User: Which surface of the target, a BrnT family toxin from Hyphomicrobiales, does this 63-residue minibinder cover?

Target: MGQNEKCSWDDGKCSLNIINHGYDFADIEEAFDGRFLITRQDNRRDYGELRYNSLVEFKGRVINITFTPRGGRIHLISVRPASREERTVYHDKVKSR

Starting binder: MEFEIEGEKFVLLLLKNGSILIVASKELVVQPTAKNEAILYIDPKNRYRVTLEGKKVKIEKLQ

In silico complex, binder last:
């Protein structure tokens, strides 16, 4: 179980996320530094707890962060590049504000 | 902790470092503006400032 100031994660899932998507969960807490977030509930199935997706800009790219609140931290489940549609939604929503 | 704006429910999550994160079941555009404050963009034109003061959630509709 890994953690830093804002986030926590399962170390095995972090290792798989690096392999599958190229993002290390230890680097993600800076995405929650006051930049615009587009957040929605992840209802793809019953996970036994509520899960959320946030679109956010990170190191010049829009990423999709899947997380659940746990123990006063953002418990990271997956981090991946945003799809083309997700990037469009993010930029449109951020511009139109 | 839960709060409502115009009948819609939101959850304010207080992180251990004292910062807040706001989530909802519907898609939500959030701009964190300070450790204890964020602006919510609800519908294209409606904006709300949400502030955590101690244990109290303060909600202010912006012009």
């Amino acid at each position: 179980m890994g953690q830093n100031e804002k986030c926590s994660w399962d170390d095995g899932k972090c290792s798989l996320n690096i392999i599958n998507h190229g993002y290390d969960f230890a680097d993600i807490e800076e995405a929650f530094d006051g930049r615009f977030l587009i957040t929605r509930q992840d209802n793809r199935r019953d996970y036994g707890e509520l899960r959320y997706n946030s679109l956010v800009e990170f190191k010049g790219r829009v990423i999709n962060i899947t997380f659940t609140p746990r123990g006063g931290r953002i418990h990271l489940i997956s981090v991946r590049p945003a799809s083309r549609e997700e990037r469009t939604v993010y930029h449109d929503k951020v511009k139109s504000r | 902790m839960e709060f409502e704006i115009e009948g819609e429910k939101f959850v304010l999550l207080l992180l251990k470092n004292g910062s807040i994160l706001i989530v909802a079941s519907k898609e939500l555009v959030v701009q964190p503006t300070a450790k204890n404050e964020a602006i919510l963009y609800i519908d294209p034109k409606n904006r709300y400032r949400v502030t955590l003061e101690g244990k109290k959630v303060k909600i202010e509709k912006l012009q």

Expert: It covers several target strands and their neighbouring loops. One binder strand pairs with the backbone of target Leu37 and Thr39, while binder Leu13, Leu15, Leu21 and Val23 lie over a patch that includes target Tyr52, Phe67, Pro69 and Ile74. All structures and binding outcomes here are computed, with none measured experimentally. Each design is compared with the baseline, the best sequence up to that point.

User: Binder Lys16 forms a backbone hydrogen bond with target Gly72 and sits near the like charge of target Arg73. With arginine in place of Lys16, is the complex more or less stable?

Expert: About equally stable, by prediction, so the baseline stays. Arginine keeps the bond and adds contact with target Arg73, but it preserves the positive charge, which may be why little changes.

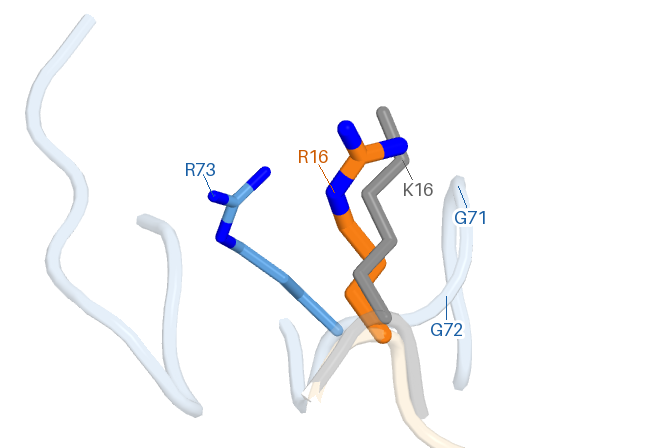
Arginine (orange) in place of binder Lys16 (gray), with target Gly71, Gly72 and Arg73 in blue. Only one of the repeated predictions is pictured each time, with dashes for its possible hydrogen bonds; the text counts only contacts that most of the models share.

User: Binder Leu15 rests against target Arg73 and Ile74, while binder Ala24 grazes target Arg40, Gln41 and Tyr52. Is arginine in place of Leu15, with glutamate in place of Ala24, an improvement or a regression?

Expert: A large predicted regression, and both are dropped. No reliable bound arrangement emerges. Putting a charge against a hydrophobic patch and beside target Arg73 is plausibly costly, though either substitution could contribute.

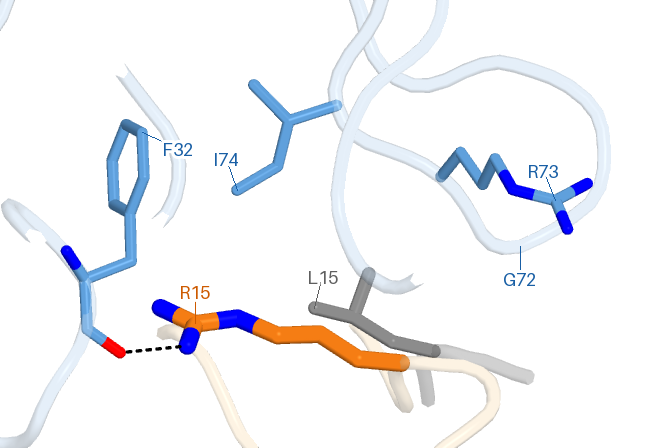
Arginine in place of binder Leu15, with target Phe32, Gly72, Arg73 and Ile74.

User: Suppose the binder has isoleucine in place of Lys16, beside target Gly72, and glutamate in place of Ser25, which touches target Gln41 and bonds to its backbone. Does it bind more poorly?

Expert: No, it is predicted to bind better, and this becomes the baseline. Both backbone bonds persist, and Ile16 leans on target Arg73. Less repulsion from this arginine-rich surface could help, but the pair does not show which substitution matters.

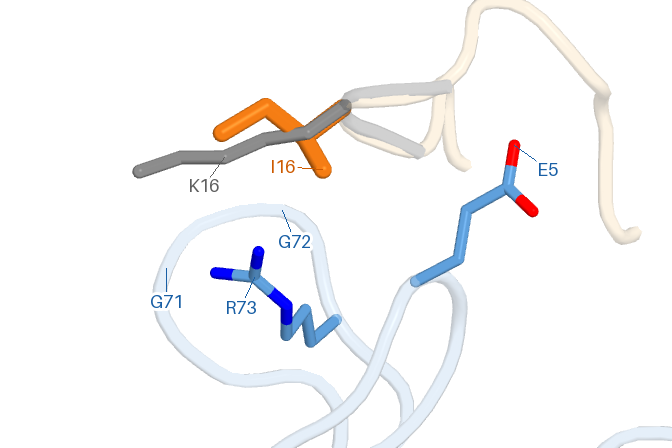
Isoleucine in place of binder Lys16, with target Glu5, Gly72 and Arg73.

User: Binder Val30 pairs with the backbone of target Leu37. Good or bad for binding: serine in place of Val30?

Expert: Good, in the prediction, and Ser30 joins the baseline. The backbone bond remains, and binder Pro32 now reaches target Leu37. A smaller side chain may let the paired strands settle together more closely.

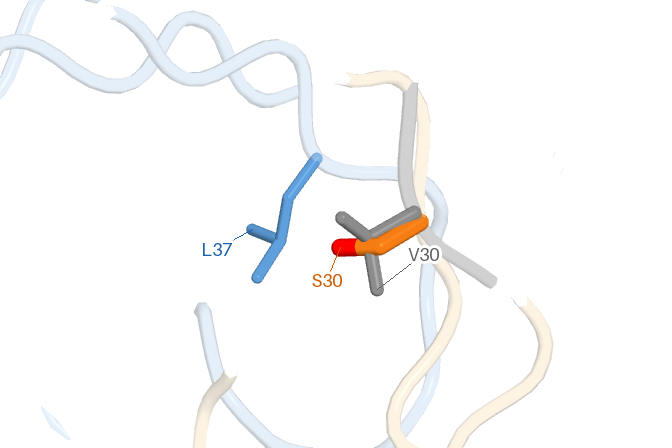
Serine in place of binder Val30, with target Leu37.

User: Binder Tyr41 lies against target Phe36 and Arg97. What's the verdict on phenylalanine in place of Tyr41?

Expert: Neutral. Predicted binding is essentially unchanged, and tyrosine stays. Phenylalanine keeps both contacts, suggesting that the ring does the work and the hydroxyl adds little.

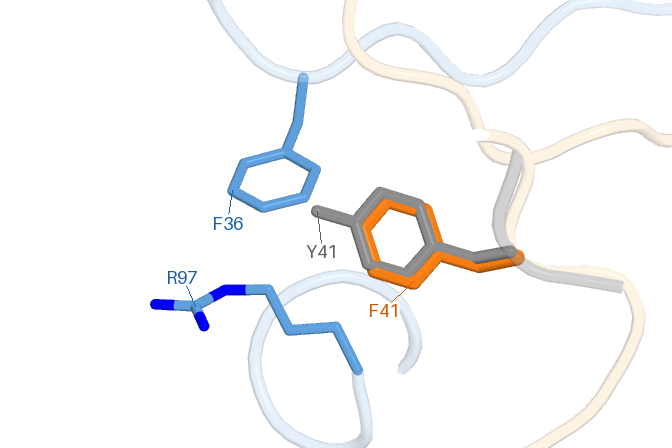
Phenylalanine in place of binder Tyr41, with target Phe36 and Arg97.

User: Binder Ile42 and Asp43 make no lasting contact with the target. With leucine in place of Ile42 and threonine in place of Asp43, is the complex more or less stable?

Expert: About equally stable, as modelled, so neither is kept. The new residues also fail to engage the target consistently, which probably explains the tolerance.

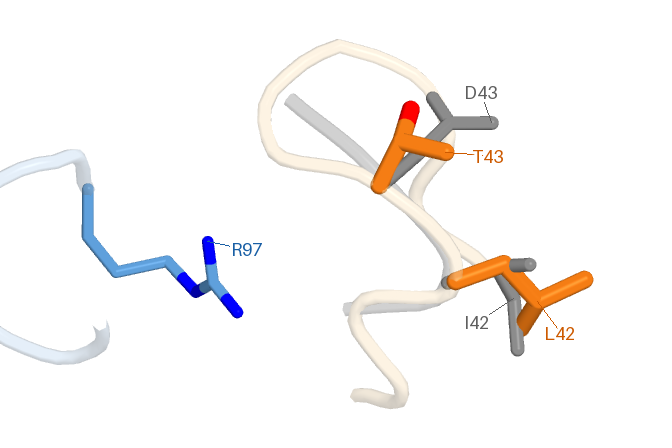
Leucine and threonine in place of binder Ile42 and Asp43, with target Arg97.

User: Binder Val23 touches target Thr39 and Tyr52, and binder Ser30 pairs with target Leu37. Is alanine in place of Val23, with phenylalanine in place of Ser30, an improvement or a regression?

Expert: A large regression in computed binding, so the baseline holds. Ala23 retains only target Tyr52, while Phe30 presses on target Leu37. Some contacts form elsewhere, but binder Glu25 loses its backbone bond to target Gln41, and binder Glu27 its salt bridge to target Lys93. Removing bulk at one site and adding it at another may shift the binder.

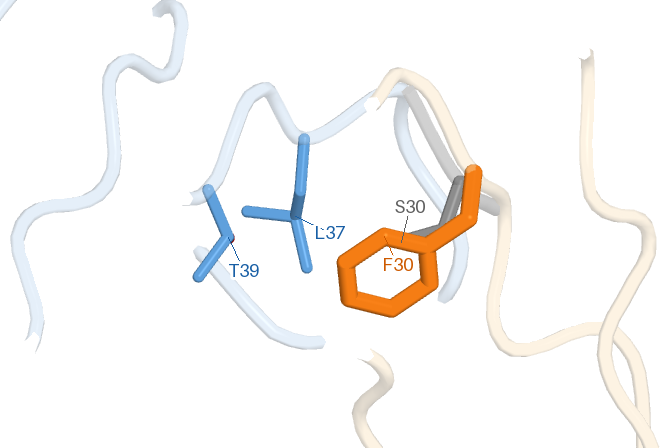
Phenylalanine in place of binder Ser30, with target Leu37 and Thr39.

User: Binder Gln31 hydrogen-bonds to the backbone of target Gly34 and touches target Phe36. Suppose there is isoleucine in place of Gln31, plus threonine in place of Val23, against target Thr39 and Tyr52. Is the binder poorer?

Expert: Yes, far poorer by prediction, and neither is kept. The binder has no dependable placement. Threonine brings a hydroxyl into a largely nonpolar site and isoleucine cannot make glutamine's hydrogen bond, so either could be responsible.

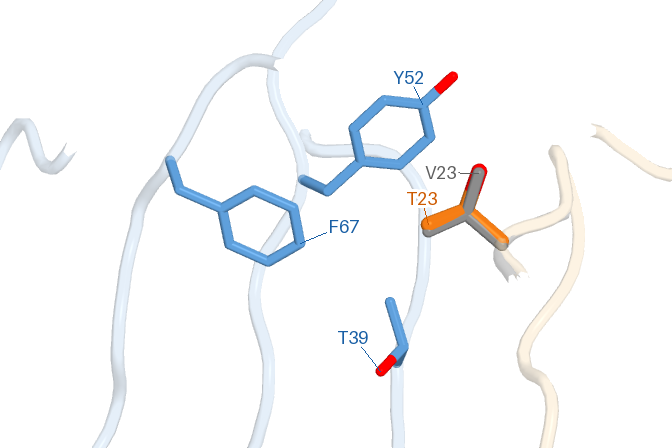
Threonine in place of binder Val23, with target Thr39, Tyr52 and Phe67.

User: Binder Leu13 sits on target Pro69, and binder Glu27 touches target Ile38 and forms a salt bridge with target Lys93. Good or bad: alanine in place of both Leu13 and Glu27?

Expert: Very bad for predicted binding, so both are discarded. Ala13 still meets target Pro69, but Ala27 only skims the surface and has no salt bridge. Lost charge pairing and reduced hydrophobic burial are both plausible causes.

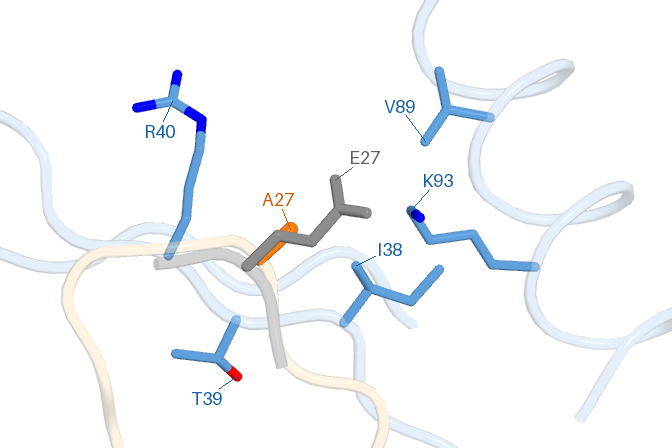
Alanine in place of binder Glu27, with target Ile38, Arg40 and Lys93.

User: Binder Leu15 now contacts target Lys6, Arg73 and Ile74, and binder Gln31 still meets target Gly34 and Phe36. What's the verdict on methionine in place of Leu15 with asparagine in place of Gln31?

Expert: Unfavourable, with weaker binding expected, and the baseline stands. Asn31 keeps glutamine's contacts. Met15 holds target Ile74 but trades target Lys6 and Arg73 for Gly72. Branched leucine may fit better, although the shorter asparagine could also cost something.

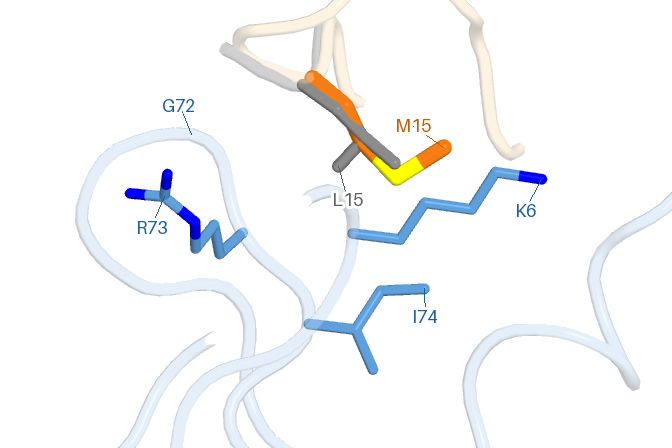
Methionine in place of binder Leu15, with target Lys6, Gly72, Arg73 and Ile74.

User: With glutamine in place of Tyr41, the binder's ring against target Phe36 and Arg97, is the complex more or less stable?

Expert: Less stable in the prediction, so tyrosine remains. Glutamine reaches target Arg97 but loses target Phe36. Since phenylalanine is tolerated here, contact between aromatic rings seems to be what counts.

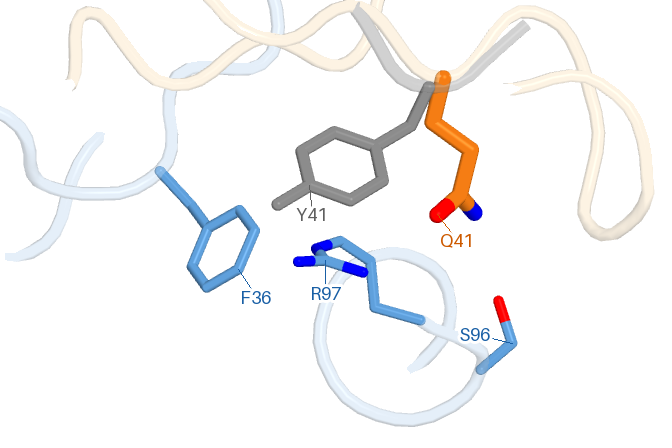
Glutamine in place of binder Tyr41, with target Phe36, Ser96 and Arg97.

User: Binder Leu28 pairs with the backbone of target Thr39, while binder Gly54 is in a loop without regular target contact. Is isoleucine in place of Leu28, with aspartate in place of Gly54, an improvement or a regression?

Expert: A predicted improvement, and both enter the baseline. Ile28 adds packing against target Thr39, while Asp54 has no steady partner. Binder Pro32 gains contact with target Phe32 and a backbone bond to target Gly34, though binder Glu25 packs less against target Gln41. The strand may sit better, but neither substitution can take the credit alone.

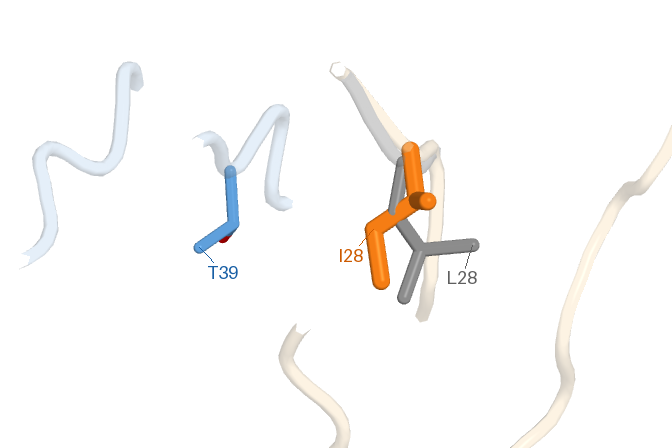
Isoleucine in place of binder Leu28, with target Thr39.

User: Suppose leucine returns in place of Ile28, which touches target Thr39, while binder Asp54 stays. Is the binder poorer?

Expert: No, it is modelled as about equally good, and Ile28 stays. Leucine keeps the backbone bond but loses the packing, and binder Asn17 loses a hydrogen bond to target Glu5. Those contacts seem dispensable. This hints that Asp54 contributes to the earlier gain, in a way direct contacts do not explain.

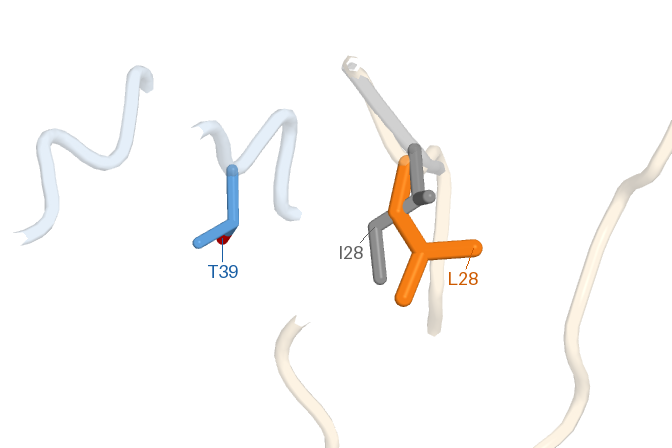
Leucine in place of binder Ile28, with target Thr39.

User: Binder Leu13 touches target Pro69, and the backbone of binder Asp43 now hydrogen-bonds to target Arg97. Good or bad: phenylalanine in place of Leu13 with isoleucine in place of Asp43?

Expert: Bad for computed binding, so neither carries forward. Phe13 still meets target Pro69, while Ile43 gives up the bond and touches target Lys93. Binder Leu21 also loses target Phe32. A bulkier ring or the loss of an acid near basic residues might unsettle the fit.

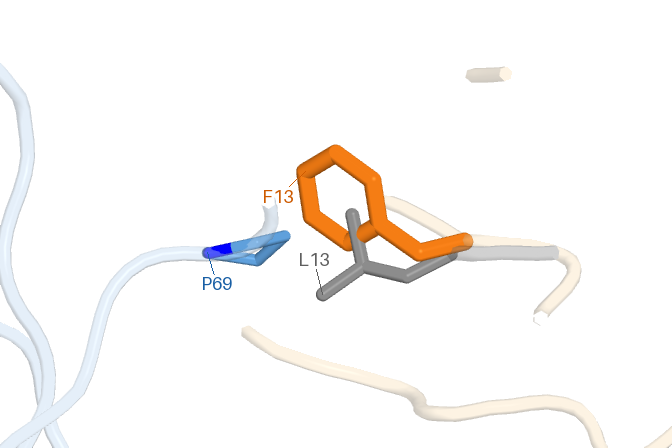
Phenylalanine in place of binder Leu13, with target Pro69.

User: Binder Ala24 only brushes target Arg40, Gln41 and Tyr52. What's the verdict on glutamate in place of Ala24 by itself?

Expert: Unfavourable, with weaker predicted binding, so alanine stays. Glutamate scarcely engages those residues either. Binder Glu25 regains packing against target Gln41, while binder Ile28 loses its own against target Thr39. The loop may shift, but the contacts give no clear cause.

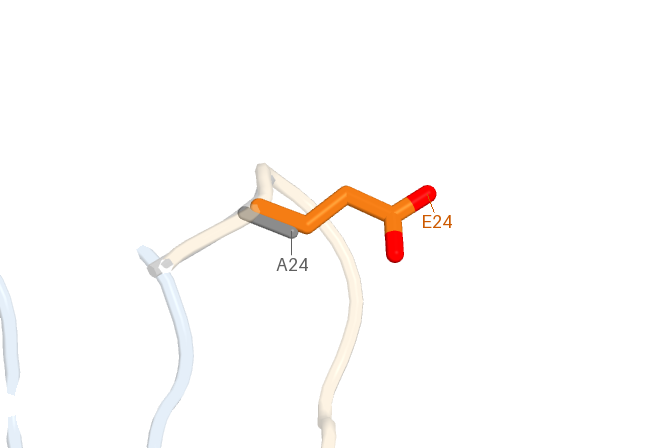
Glutamate in place of binder Ala24, with no target residue near enough to draw.

User: With arginine in place of Ser30, which pairs with the backbone of target Leu37, is the complex more or less stable?

Expert: Far less stable, by prediction, and serine is retained. No well-defined complex emerges. Arginine is probably too large for the place where the strands meet.

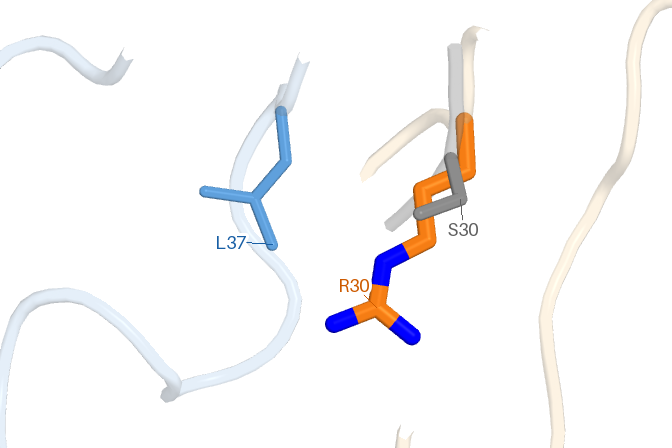
Arginine in place of binder Ser30, with target Leu37.

User: Binder Gln31 bonds to target Gly34 and touches target Phe36, and binder Pro32 nestles among target Phe32, Gly34 and Leu37. Is isoleucine in place of Gln31, with alanine in place of Pro32, an improvement or a regression?

Expert: A large modelled regression, leaving the baseline unchanged. Ile31 touches target Gly34 and Phe36 without the hydrogen bond, and Ala32 keeps only its backbone bond to target Gly34. Both losses may loosen this end of the strand.

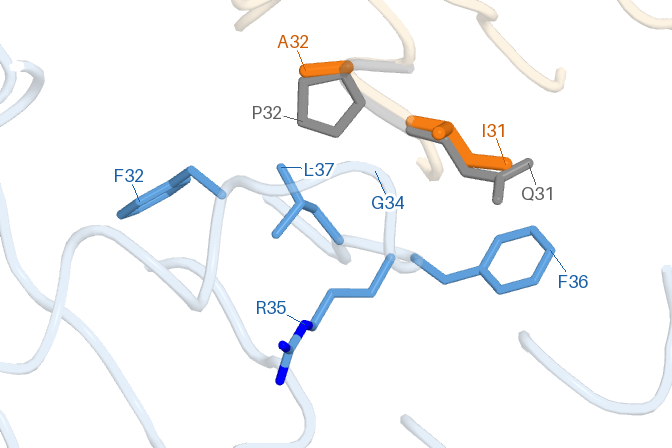
Isoleucine and alanine in place of binder Gln31 and Pro32, with target Phe32, Gly34, Phe36 and Leu37.

User: Binder Ile16 bonds to the backbone of target Gly72 and leans on target Arg73. Suppose lysine returns in place of Ile16. Is the binder poorer?

Expert: No, it is expected to be about as good, and Ile16 stays. Lysine restores the like charge near target Arg73 but keeps the backbone bond. The side chain seems to matter little, which points tentatively to binder Glu25 as the useful half of that earlier pair.

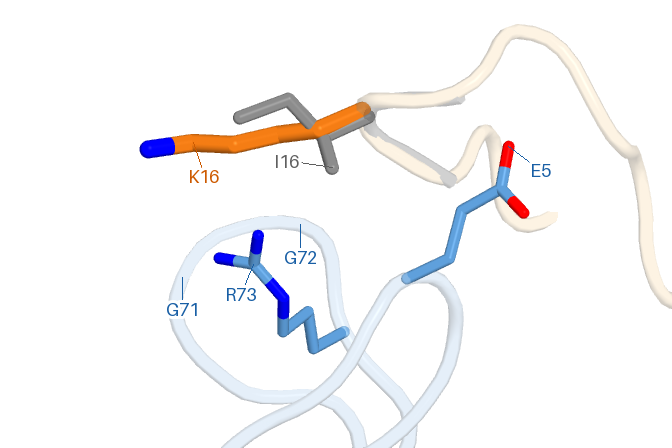
Lysine in place of binder Ile16, with target Glu5, Gly72 and Arg73.

User: Good or bad for binding: valine back in place of Ser30, opposite target Leu37?

Expert: Very bad, according to the prediction, so serine stays. The backbone bond survives, but binder Leu15, Leu21 and Glu27 lose their packing against target Lys6, Phe32 and Arg40, respectively. Even valine's modest branching may alter how the whole binder sits.

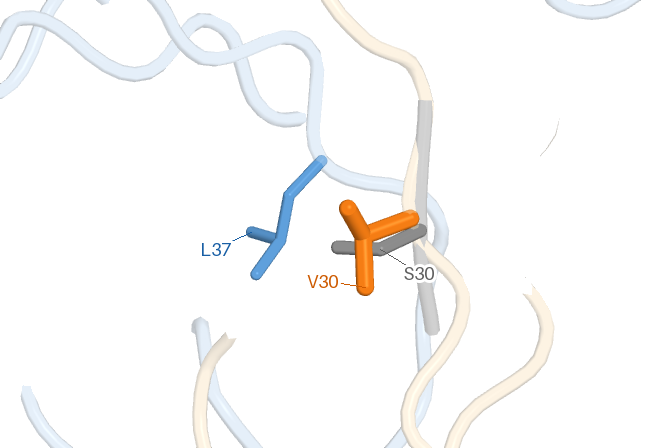
Valine in place of binder Ser30, with target Leu37.

User: Which design is best overall?

Expert: The one with isoleucine in place of Lys16 and of Leu28, glutamate in place of Ser25, serine in place of Val30 and aspartate in place of Gly54. It is predicted to bind far better than the start, with a confidently modelled interface.

Final binder: MEFEIEGEKFVLLLLINGSILIVAEKEIVSQPTAKNEAILYIDPKNRYRVTLEDKKVKIEKLQ

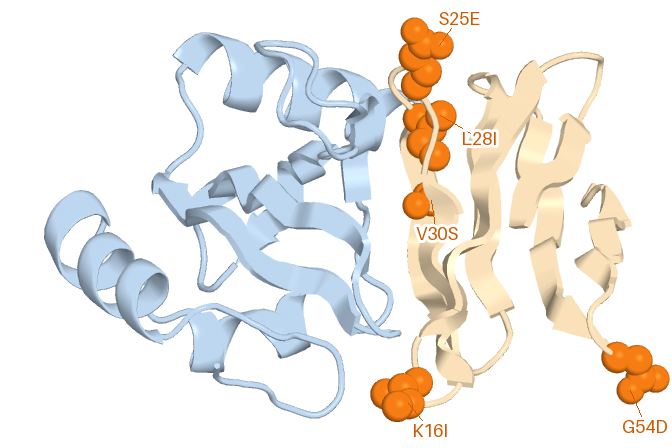
The whole final complex, with the target pale blue, the binder pale orange and side chains that differ from the start as orange spheres.

User: What does this target want from a binder?

Expert: The predictions favour backbone pairing from binder positions 25, 28, 30 and 32 to target Gln41, Thr39, Leu37 and Gly34. The clearest side-chain preferences are a small serine at binder position 30 and an aromatic ring at binder position 41, against target Phe36.

They also favour keeping binder Leu13, Leu15, Leu21 and Val23 over the hydrophobic patch, binder Glu27 near target Arg40 and Lys93, and binder Gln31 and Pro32 against the loop around target Gly34. That evidence comes from paired substitutions or, for Leu21, from contacts alone. Acids at binder positions 25 and 54 may help, while positions 16 and 28 tolerate the alternatives tried.

On the binder, the predictions argue against valine or arginine at position 30, glutamate at 24 and losing the ring at 41. Less certainly, they argue against shrinking the hydrophobic contact residues or making them polar.